Q: The target is the head completion nuclease from Fletchervirus: MPEFKQGFYKPINPEKYIDDVTNIIYRSSWEYKFMLWCDNNAGVLKWASESIIIPYEFLGKKHRYFPDFYIEVKDKDNNIKKYLIEIKPQKDAIFKKPKIITEKNKKRVVEQALTVSKNQAKWEAAREFCRINNMEFMVLTENELFK

The starting design is a 94-residue minibinder: MSEEEARRVKRKIKRELREAERKVDEIFNNDKLDDSDLIYKFAMLVIEFVRKIRKPMRKPLSDEDKREIHKDIIDLILKLLDRLLEKIKRRRRQ

The two are predicted to dock like this:
Amino acid sequence: MPEFKQGFYKPINPEKYIDDVTNIIYRSSWEYKFMLWCDNNAGVLKWASESIIIPYEFLGKKHRYFPDFYIEVKDKDNNIKKYLIEIKPQKDAIFKKPKIITEKNKKRVVEQALTVSKNQAKWEAAREFCRINNMEFMVLTENELFK
Amino acid sequence: MSEEEARRVKRKIKRELREAERKVDEIFNNDKLDDSDLIYKFAMLVIEFVRKIRKPMRKPLSDEDKREIHKDIIDLILKLLDRLLEKIKRRRRQ
């Protein structure tokens, strides 16, 4: 599995990147692989990292969501399709049953359930943002990235 | 927001709190569920409960009302978690 690897991505095709091309930061090898794909895929016209902010509320509190990537892709009819992309390990996208529960880890069960719930709230807000802006929101797991 | 709309939202949330508590009782009274199943069903109930109240919580409630509701939700979730742990402890002693 990719660990918490960080670095600056230097694009081969810097004209495709939206924003400061000298400050593209990946925080995992999964993000690096997606940047490589955006940079090198002729179908990807423009891309950016963490460029859009989506406000959402969860349990009465305001939050901000920064989807991992924004991309513009040309379809077969020369129309530009716009996507917001979240890269999320499968383990963080669903609730996983613990094998053992103790007094010490009971809080983790609730924390995991609330994390799943918070992701649902922010992704619902992202889908609504995309609907209003004629975009599509996608969550990519290792199954989509490594096939 | 009108006082009537705020009261309607609070009633909706209180109804969902009571329903969540009843569903927990049903889960905990099912002696065929092992500890892993209890934990899983509890987590799914929390997720579903939070999902059901998200839309009402987006209404323009006062900051005081939002804080009160937030506290009630967290207090309920923690109360139900304590009941889950006590159920598991009783099973381990038997």

Where do they meet?

A: Binder helices 2 and 3 lie against a target helix running from about Lys106 to Glu124. They also reach a target loop carrying Phe95, Lys97, Pro98 and Ile101, and a turn between strands around target Leu59. All structures and effects on binding here are computed predictions, with no assay behind them.

Q: With the starting design as the baseline, what does I39T+Y40T do?

A: Binder Ile39 rests against target Pro98, Ile101 and Val109, and Tyr40 against target Phe95 and Lys97. The mutant is expected to reduce affinity. It has no reliable placement on the target. Two small polar side chains probably cover the loop less well, though their effects cannot be separated here.

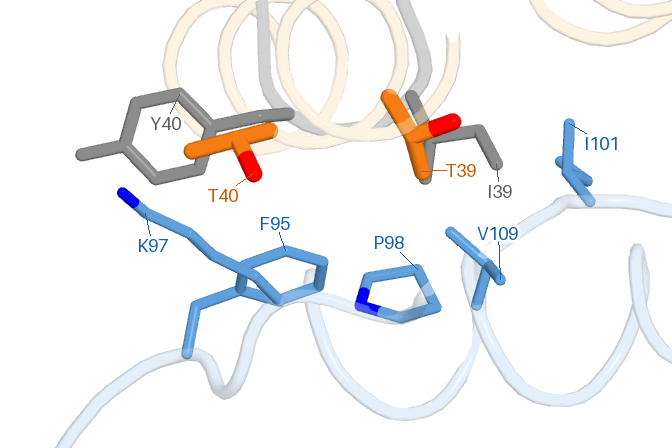
I39T+Y40T, with old side chains in gray, new ones in orange, and target Phe95, Lys97, Pro98, Ile101 and Val109 in blue. In every panel, a dashed line is a polar contact in that particular model; the description keeps to bonds found in a majority of the models.

Q: What about R54F?

A: Binder Arg54 touches target Ala121 and forms a salt bridge with target Glu124. The result is a large predicted loss, with no dependable bound structure. A phenyl ring cannot pair with a carboxylate, which is the likely cost.

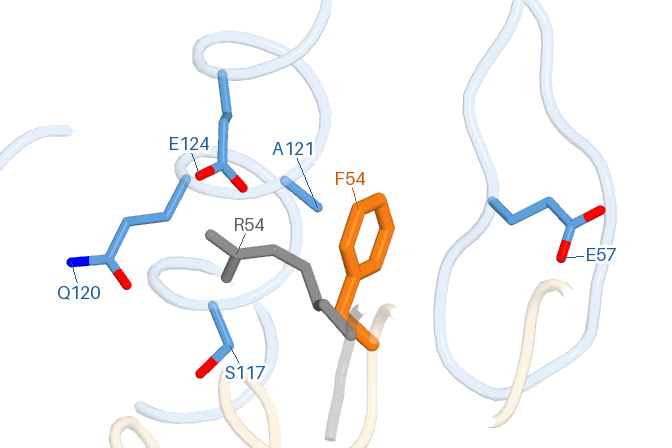
R54F beside target Gln120, Ala121 and Glu124.

Q: And I73D?

A: Binder Ile73, on helix 3, leans on target Leu59. Aspartate is expected to reduce affinity, and the docking becomes uncertain. Burying a charge against leucine would mean shedding water with no partner to compensate.

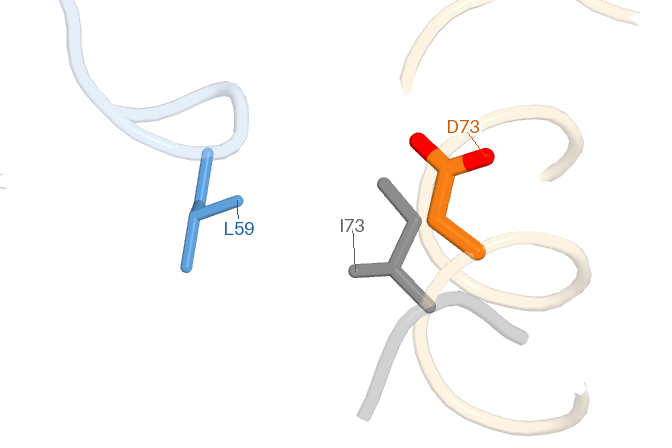
I73D next to target Leu59.

Q: How does L85A fare?

A: Binder Leu85 lies along target Lys106. This is a predicted loss, and the binding mode is unresolved. Alanine is presumably too short to reach the nonpolar stem of that lysine.

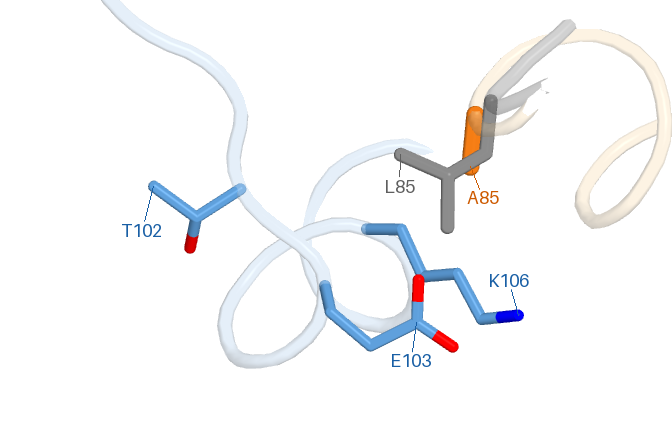
L85A overlaid on the baseline pose, near target Thr102, Glu103 and Lys106.

Q: What happens with V50K+R92A?

A: Binder Val50 sits against target Phe58 and Ser117, while Arg92 hydrogen-bonds to the backbone of target Ile101. The pair is expected to reduce affinity sharply. No convincing complex emerges. Lysine may put a charge in a tight spot, and alanine's side chain cannot make the hydrogen bond, so either could contribute.

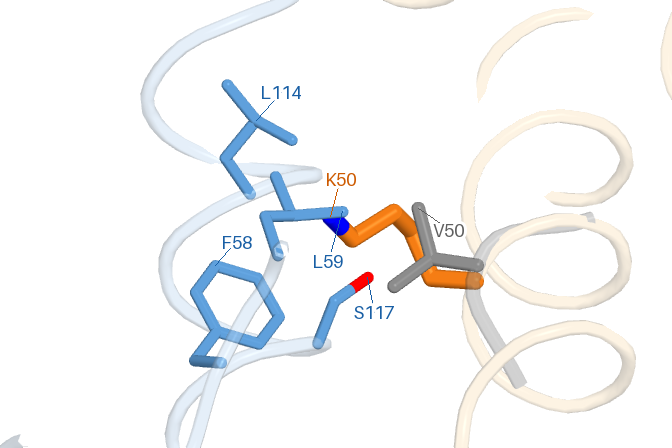
V50K overlaid on the baseline pose, among target Phe58, Leu59, Leu114 and Ser117.

Q: What does H70R do?

A: Binder His70 contacts target Leu59 and Lys61. The substitution brings a large predicted gain and becomes the baseline. Arginine keeps both contacts and adds a hydrogen bond to the backbone of target Leu59. Its long reach probably lets it secure the turn, outweighing the nearby positive charge of target Lys61.

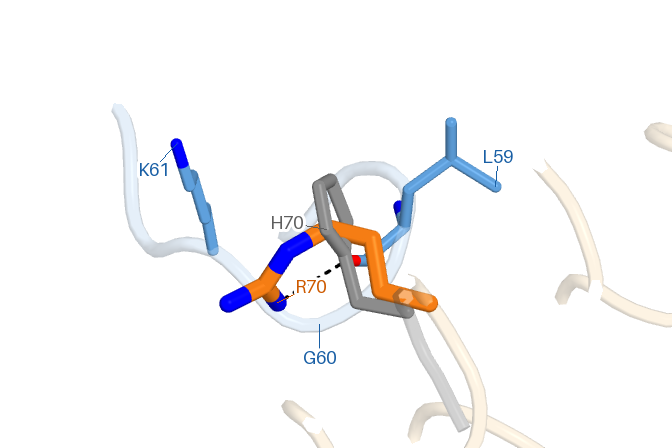
H70R with target Leu59, Gly60 and Lys61.

Q: On that baseline, what about R54T?

A: Binder Arg54 now touches target Gln120 as well as Ala121, and still pairs with Glu124. Threonine gives a predicted loss. It only grazes target Glu57, and seems to lack both the length and the charge to engage the target helix.

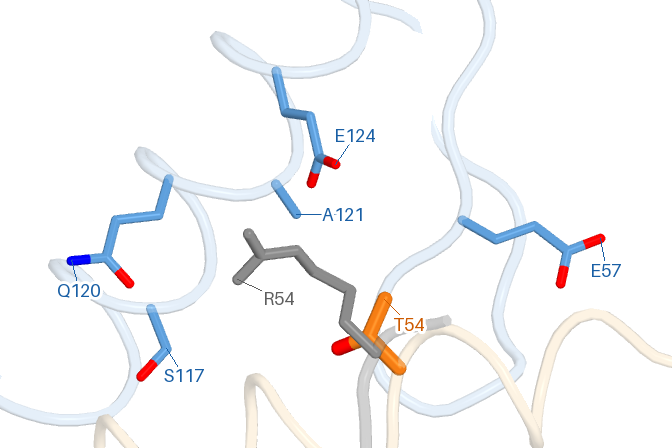
R54T with target Glu57, Gln120, Ala121 and Glu124.

Q: And V46L+R54T?

A: Binder Val46 faces target Ala113, and Arg54 has the contacts just described. Here the predicted loss is large, and the binder cannot be placed reliably. Since this is worse than R54T alone, leucine appears to add a cost, perhaps by crowding the closely packed helices.

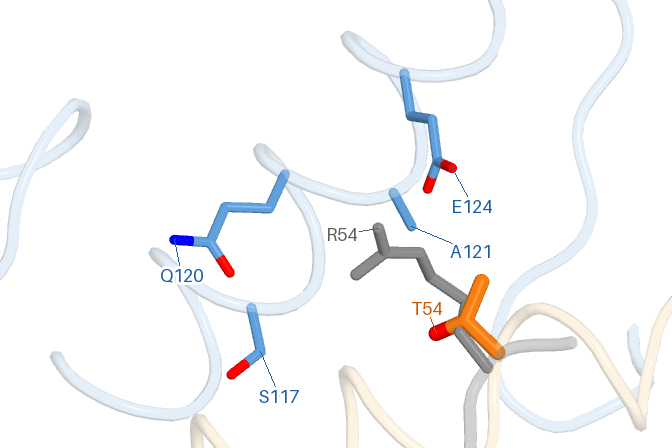
R54T in the double mutant, near target Ser117, Gln120, Ala121 and Glu124.

Q: How about M57Q?

A: Binder Met57 presses against target Leu59. Glutamine is expected to reduce affinity greatly, and leaves the pose in doubt. The two side chains are similar in size, suggesting that nonpolar character is what matters beside this leucine.

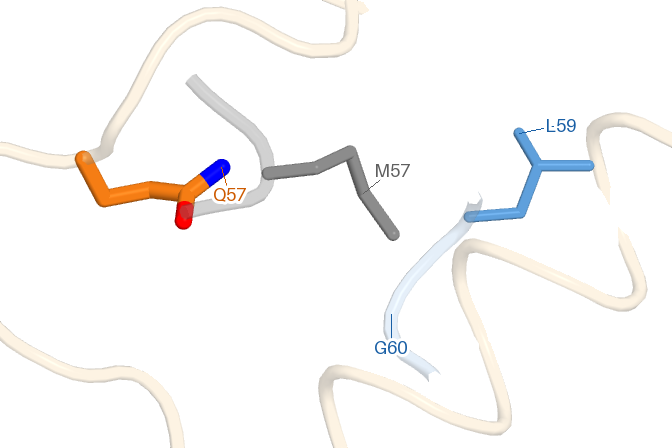
M57Q overlaid on the baseline pose, beside target Leu59 and Gly60.

Q: What comes of M44I+R70K?

A: Binder Met44 touches target Phe95, while Arg70 contacts target Leu59 and Lys61 and bonds to the leucine's backbone. A large predicted loss follows, without a trustworthy structure. Lysine may not reproduce arginine's hydrogen-bond geometry, and branched isoleucine may fit poorly, but neither substitution is tested alone.

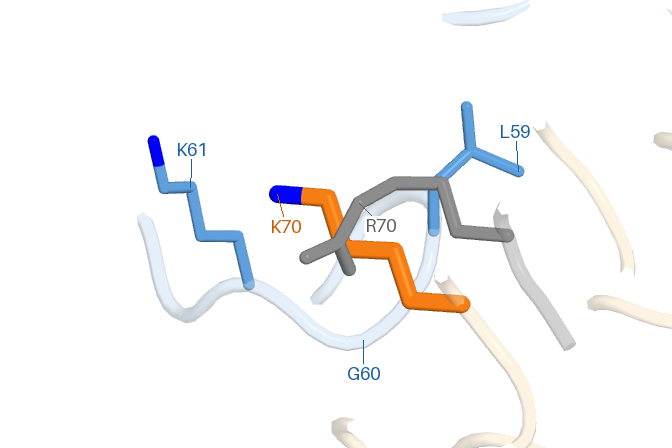
R70K by target Leu59, Gly60 and Lys61.

Q: And Y40E+I47Y?

A: Binder Tyr40 covers target Phe95 and Lys97, and Ile47 meets target Ala113 and Val116. This mutant is expected to reduce affinity substantially. Its position on the target is unclear. Removing an aromatic ring from beside the loop and forcing one between the helices are both plausible causes.

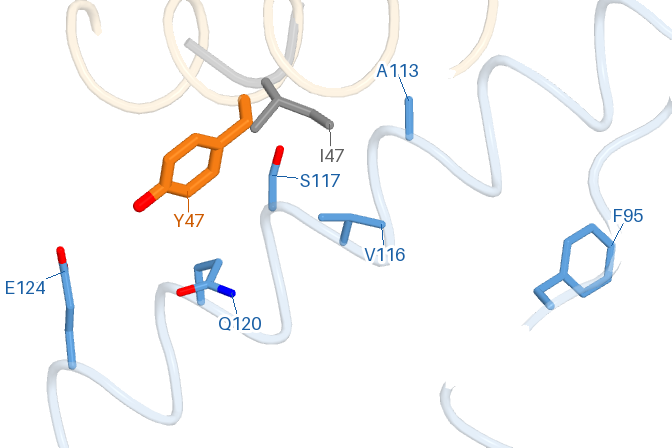
I47Y among target Phe95, Ala113, Val116, Ser117 and Gln120.

Q: What does I88R+R92F do?

A: Binder Ile88 and Arg92 only brush target Ile101 in this baseline. The outcome is a predicted loss. Neither new side chain holds a lasting contact, and binder Lys89 loses its salt bridge to target Glu103, so the pair may unsettle this end of helix 3.

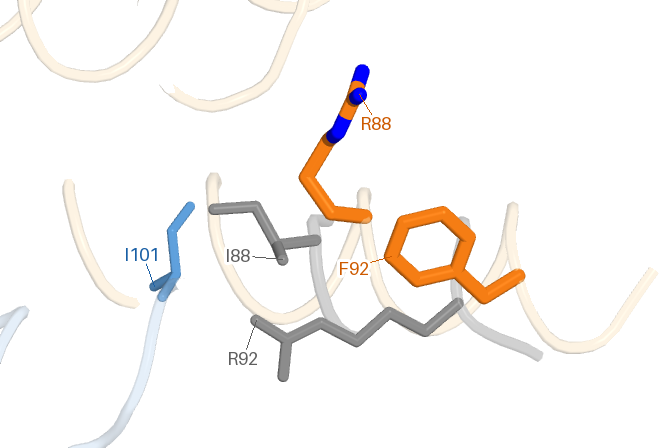
I88R+R92F near target Ile101.

Q: What about S36Q?

A: Binder Ser36 hydrogen-bonds to the backbone of target Pro98. Glutamine is expected to enhance affinity and joins H70R in the baseline. It bonds to the backbone of target Lys99 and lies against that residue, while binder Leu85 picks up target Thr102. The longer side chain probably adds packing while still satisfying the loop's backbone.

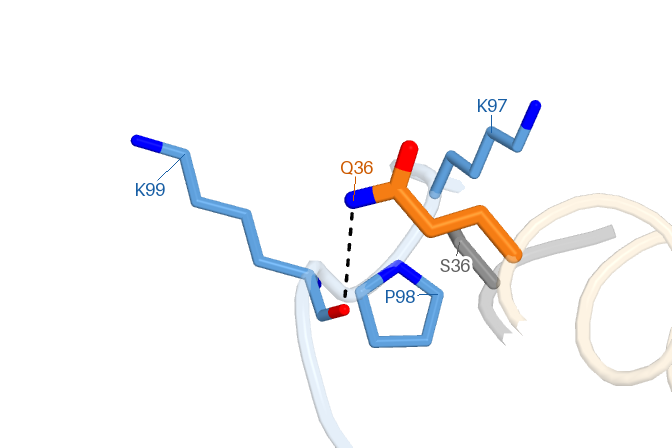
S36Q alongside target Lys97, Pro98 and Lys99.

Q: How does I53A+R92Q fare?

A: Binder Ile53 makes marginal contact with target Leu59, and Arg92 now has no consistent partner. The pair yields a predicted gain, and both substitutions enter the baseline. Ala53 has no stable target contact, and Gln92 just skims target Lys106. Elsewhere, binder Gln36, Arg54 and Leu85 gain contacts with target Ile101, Phe58 and Lys106, respectively. Binder Met44 leaves target Phe95, and binder Leu81 and Asp82 leave target Lys106. The binder may settle differently, but these exchanges do not clearly explain the result.

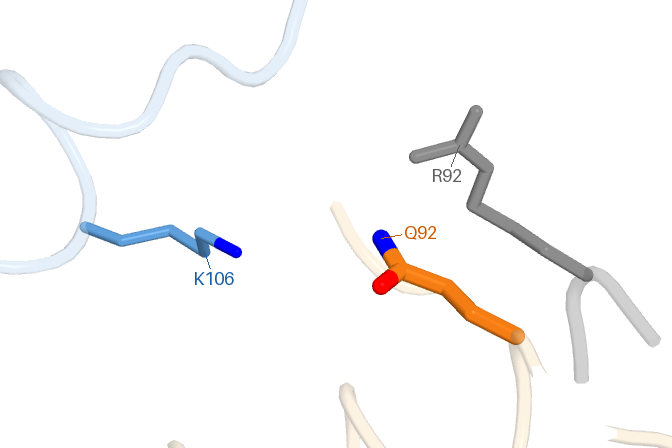
R92Q near target Lys106.

Q: And D35P?

A: Binder Asp35, at the start of helix 2, rests on target Ile101. Proline produces a large predicted loss. That contact disappears, as do those of binder Phe42, Ile73 and Ile88 with target Val109, Leu59 and Lys106, respectively. Such scattered changes suggest that the rigid ring alters how the helices sit.

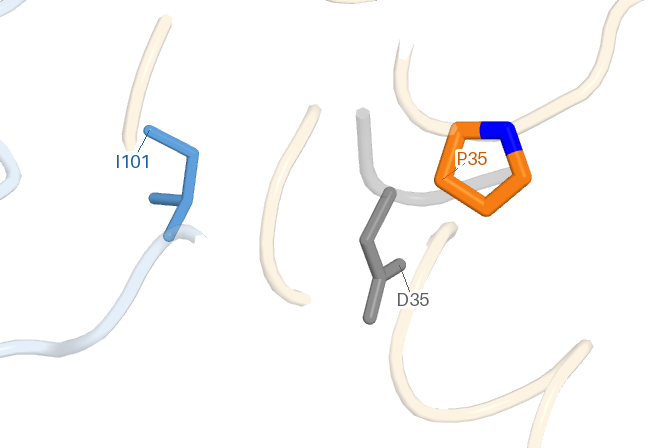
D35P beside target Ile101.

Q: What happens with M44Q+I88V?

A: Binder Met44 no longer holds a target contact, and Ile88 lies against target Lys106. The mutant is expected to reduce affinity markedly. Yet Gln44 likewise has no steady partner, Val88 keeps the lysine contact, and binder Gln36 gains a hydrogen bond to the backbone of target Pro98. The contacts do not account for this outcome.

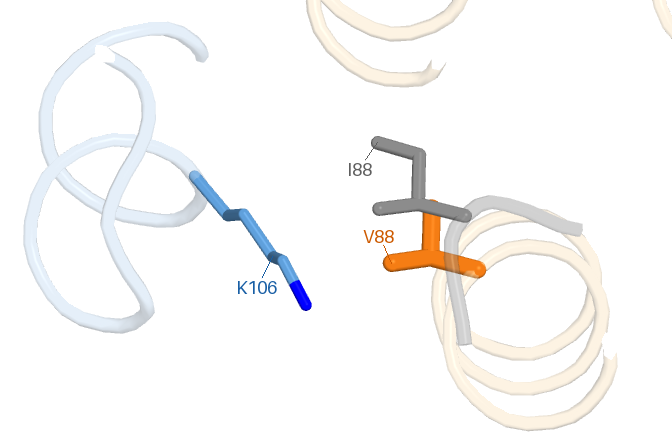
I88V with target Lys106.

Q: What about R54M?

A: Binder Arg54 contacts target Phe58 and Ala121 and bridges to Glu124. The predicted loss is large. Methionine lies on target Phe58 and Leu59, with no salt bridge. Binder Met44 regains target Phe95, but binder Phe42 and Ile88 lose target Val110 and Lys106, respectively. As with phenylalanine and threonine, an uncharged side chain apparently cannot replace the ion pair.

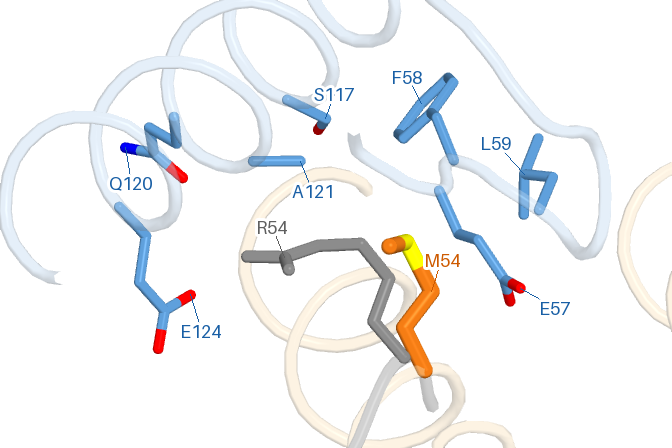
R54M among target Phe58, Leu59, Ala121 and Glu124.

Q: And I39T+I88V?

A: Binder Ile39 nestles among target Phe95, Pro98, Ile101 and Val109, and Ile88 touches target Lys106. Predicted affinity is essentially unchanged, so the baseline stays. Thr39 keeps those partners except Phe95 and hydrogen-bonds to the backbone of target Ile101, which Val88 now touches too. Binder Asp35 and Gln36 gain target Ile100, and Tyr40 gains target Pro98, while binder Gln36, Phe42 and Leu85 lose target Ile101, Val110 and Lys106, respectively. These changes may cancel out. The tolerance hints that Y40T and M44Q drove the earlier predicted losses, although neither is isolated.

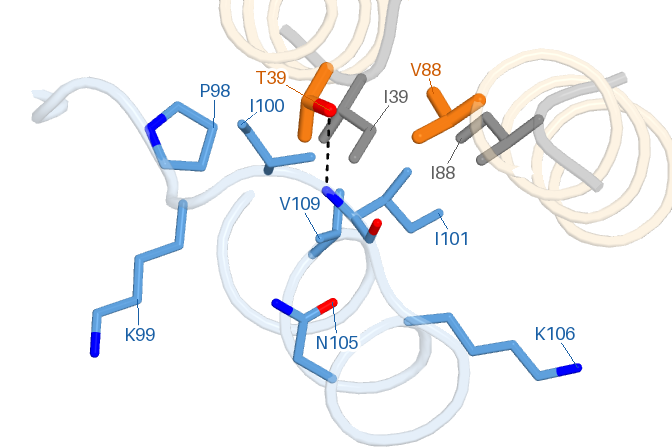
I39T+I88V with target Pro98, Ile100, Ile101, Lys106 and Val109.

Q: Which design is best overall?

A: It is the one carrying S36Q+I53A+H70R+R92Q, a large predicted gain over the start, with a confidently modelled interface. Its sequence is: MSEEEARRVKRKIKRELREAERKVDEIFNNDKLDDQDLIYKFAMLVIEFVRKARKPMRKPLSDEDKREIRKDIIDLILKLLDRLLEKIKRRQRQ

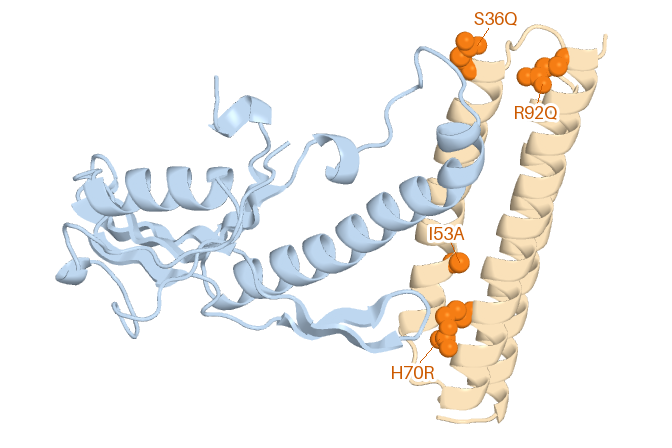
The final complex, with the target in pale blue, the binder in pale orange, and side chains that differ from the start as orange spheres.

Q: What does this target want from a binder?

A: The predictions favor a nonpolar core supported by long polar side chains. Arginine is preferred at binder position 70, where it bonds to the backbone of target Leu59, and at 54, where it pairs with target Glu124. Binder Met57 and Ile73 give target Leu59 the hydrophobic cover it seems to need. Compact binder Val46, Ile47 and Val50 suit the target helix around Ala113 and Ser117, though that evidence comes from double mutants, and binder Leu85 supplies the length to reach target Lys106.

Against the target loop, the best design keeps binder Asp35, Ile39 and Tyr40, with threonine tolerated at 39 alongside I88V. Glutamine is favored over serine at binder position 36, and in the final complex it lies against target Lys97 and Ile101.

The predictions argue against removing the charge at binder position 54, making 57 or 73 polar, shortening 85 to alanine, or placing proline at 35. More tentatively, they also disfavor added bulk or charge at binder positions 46, 47 and 50.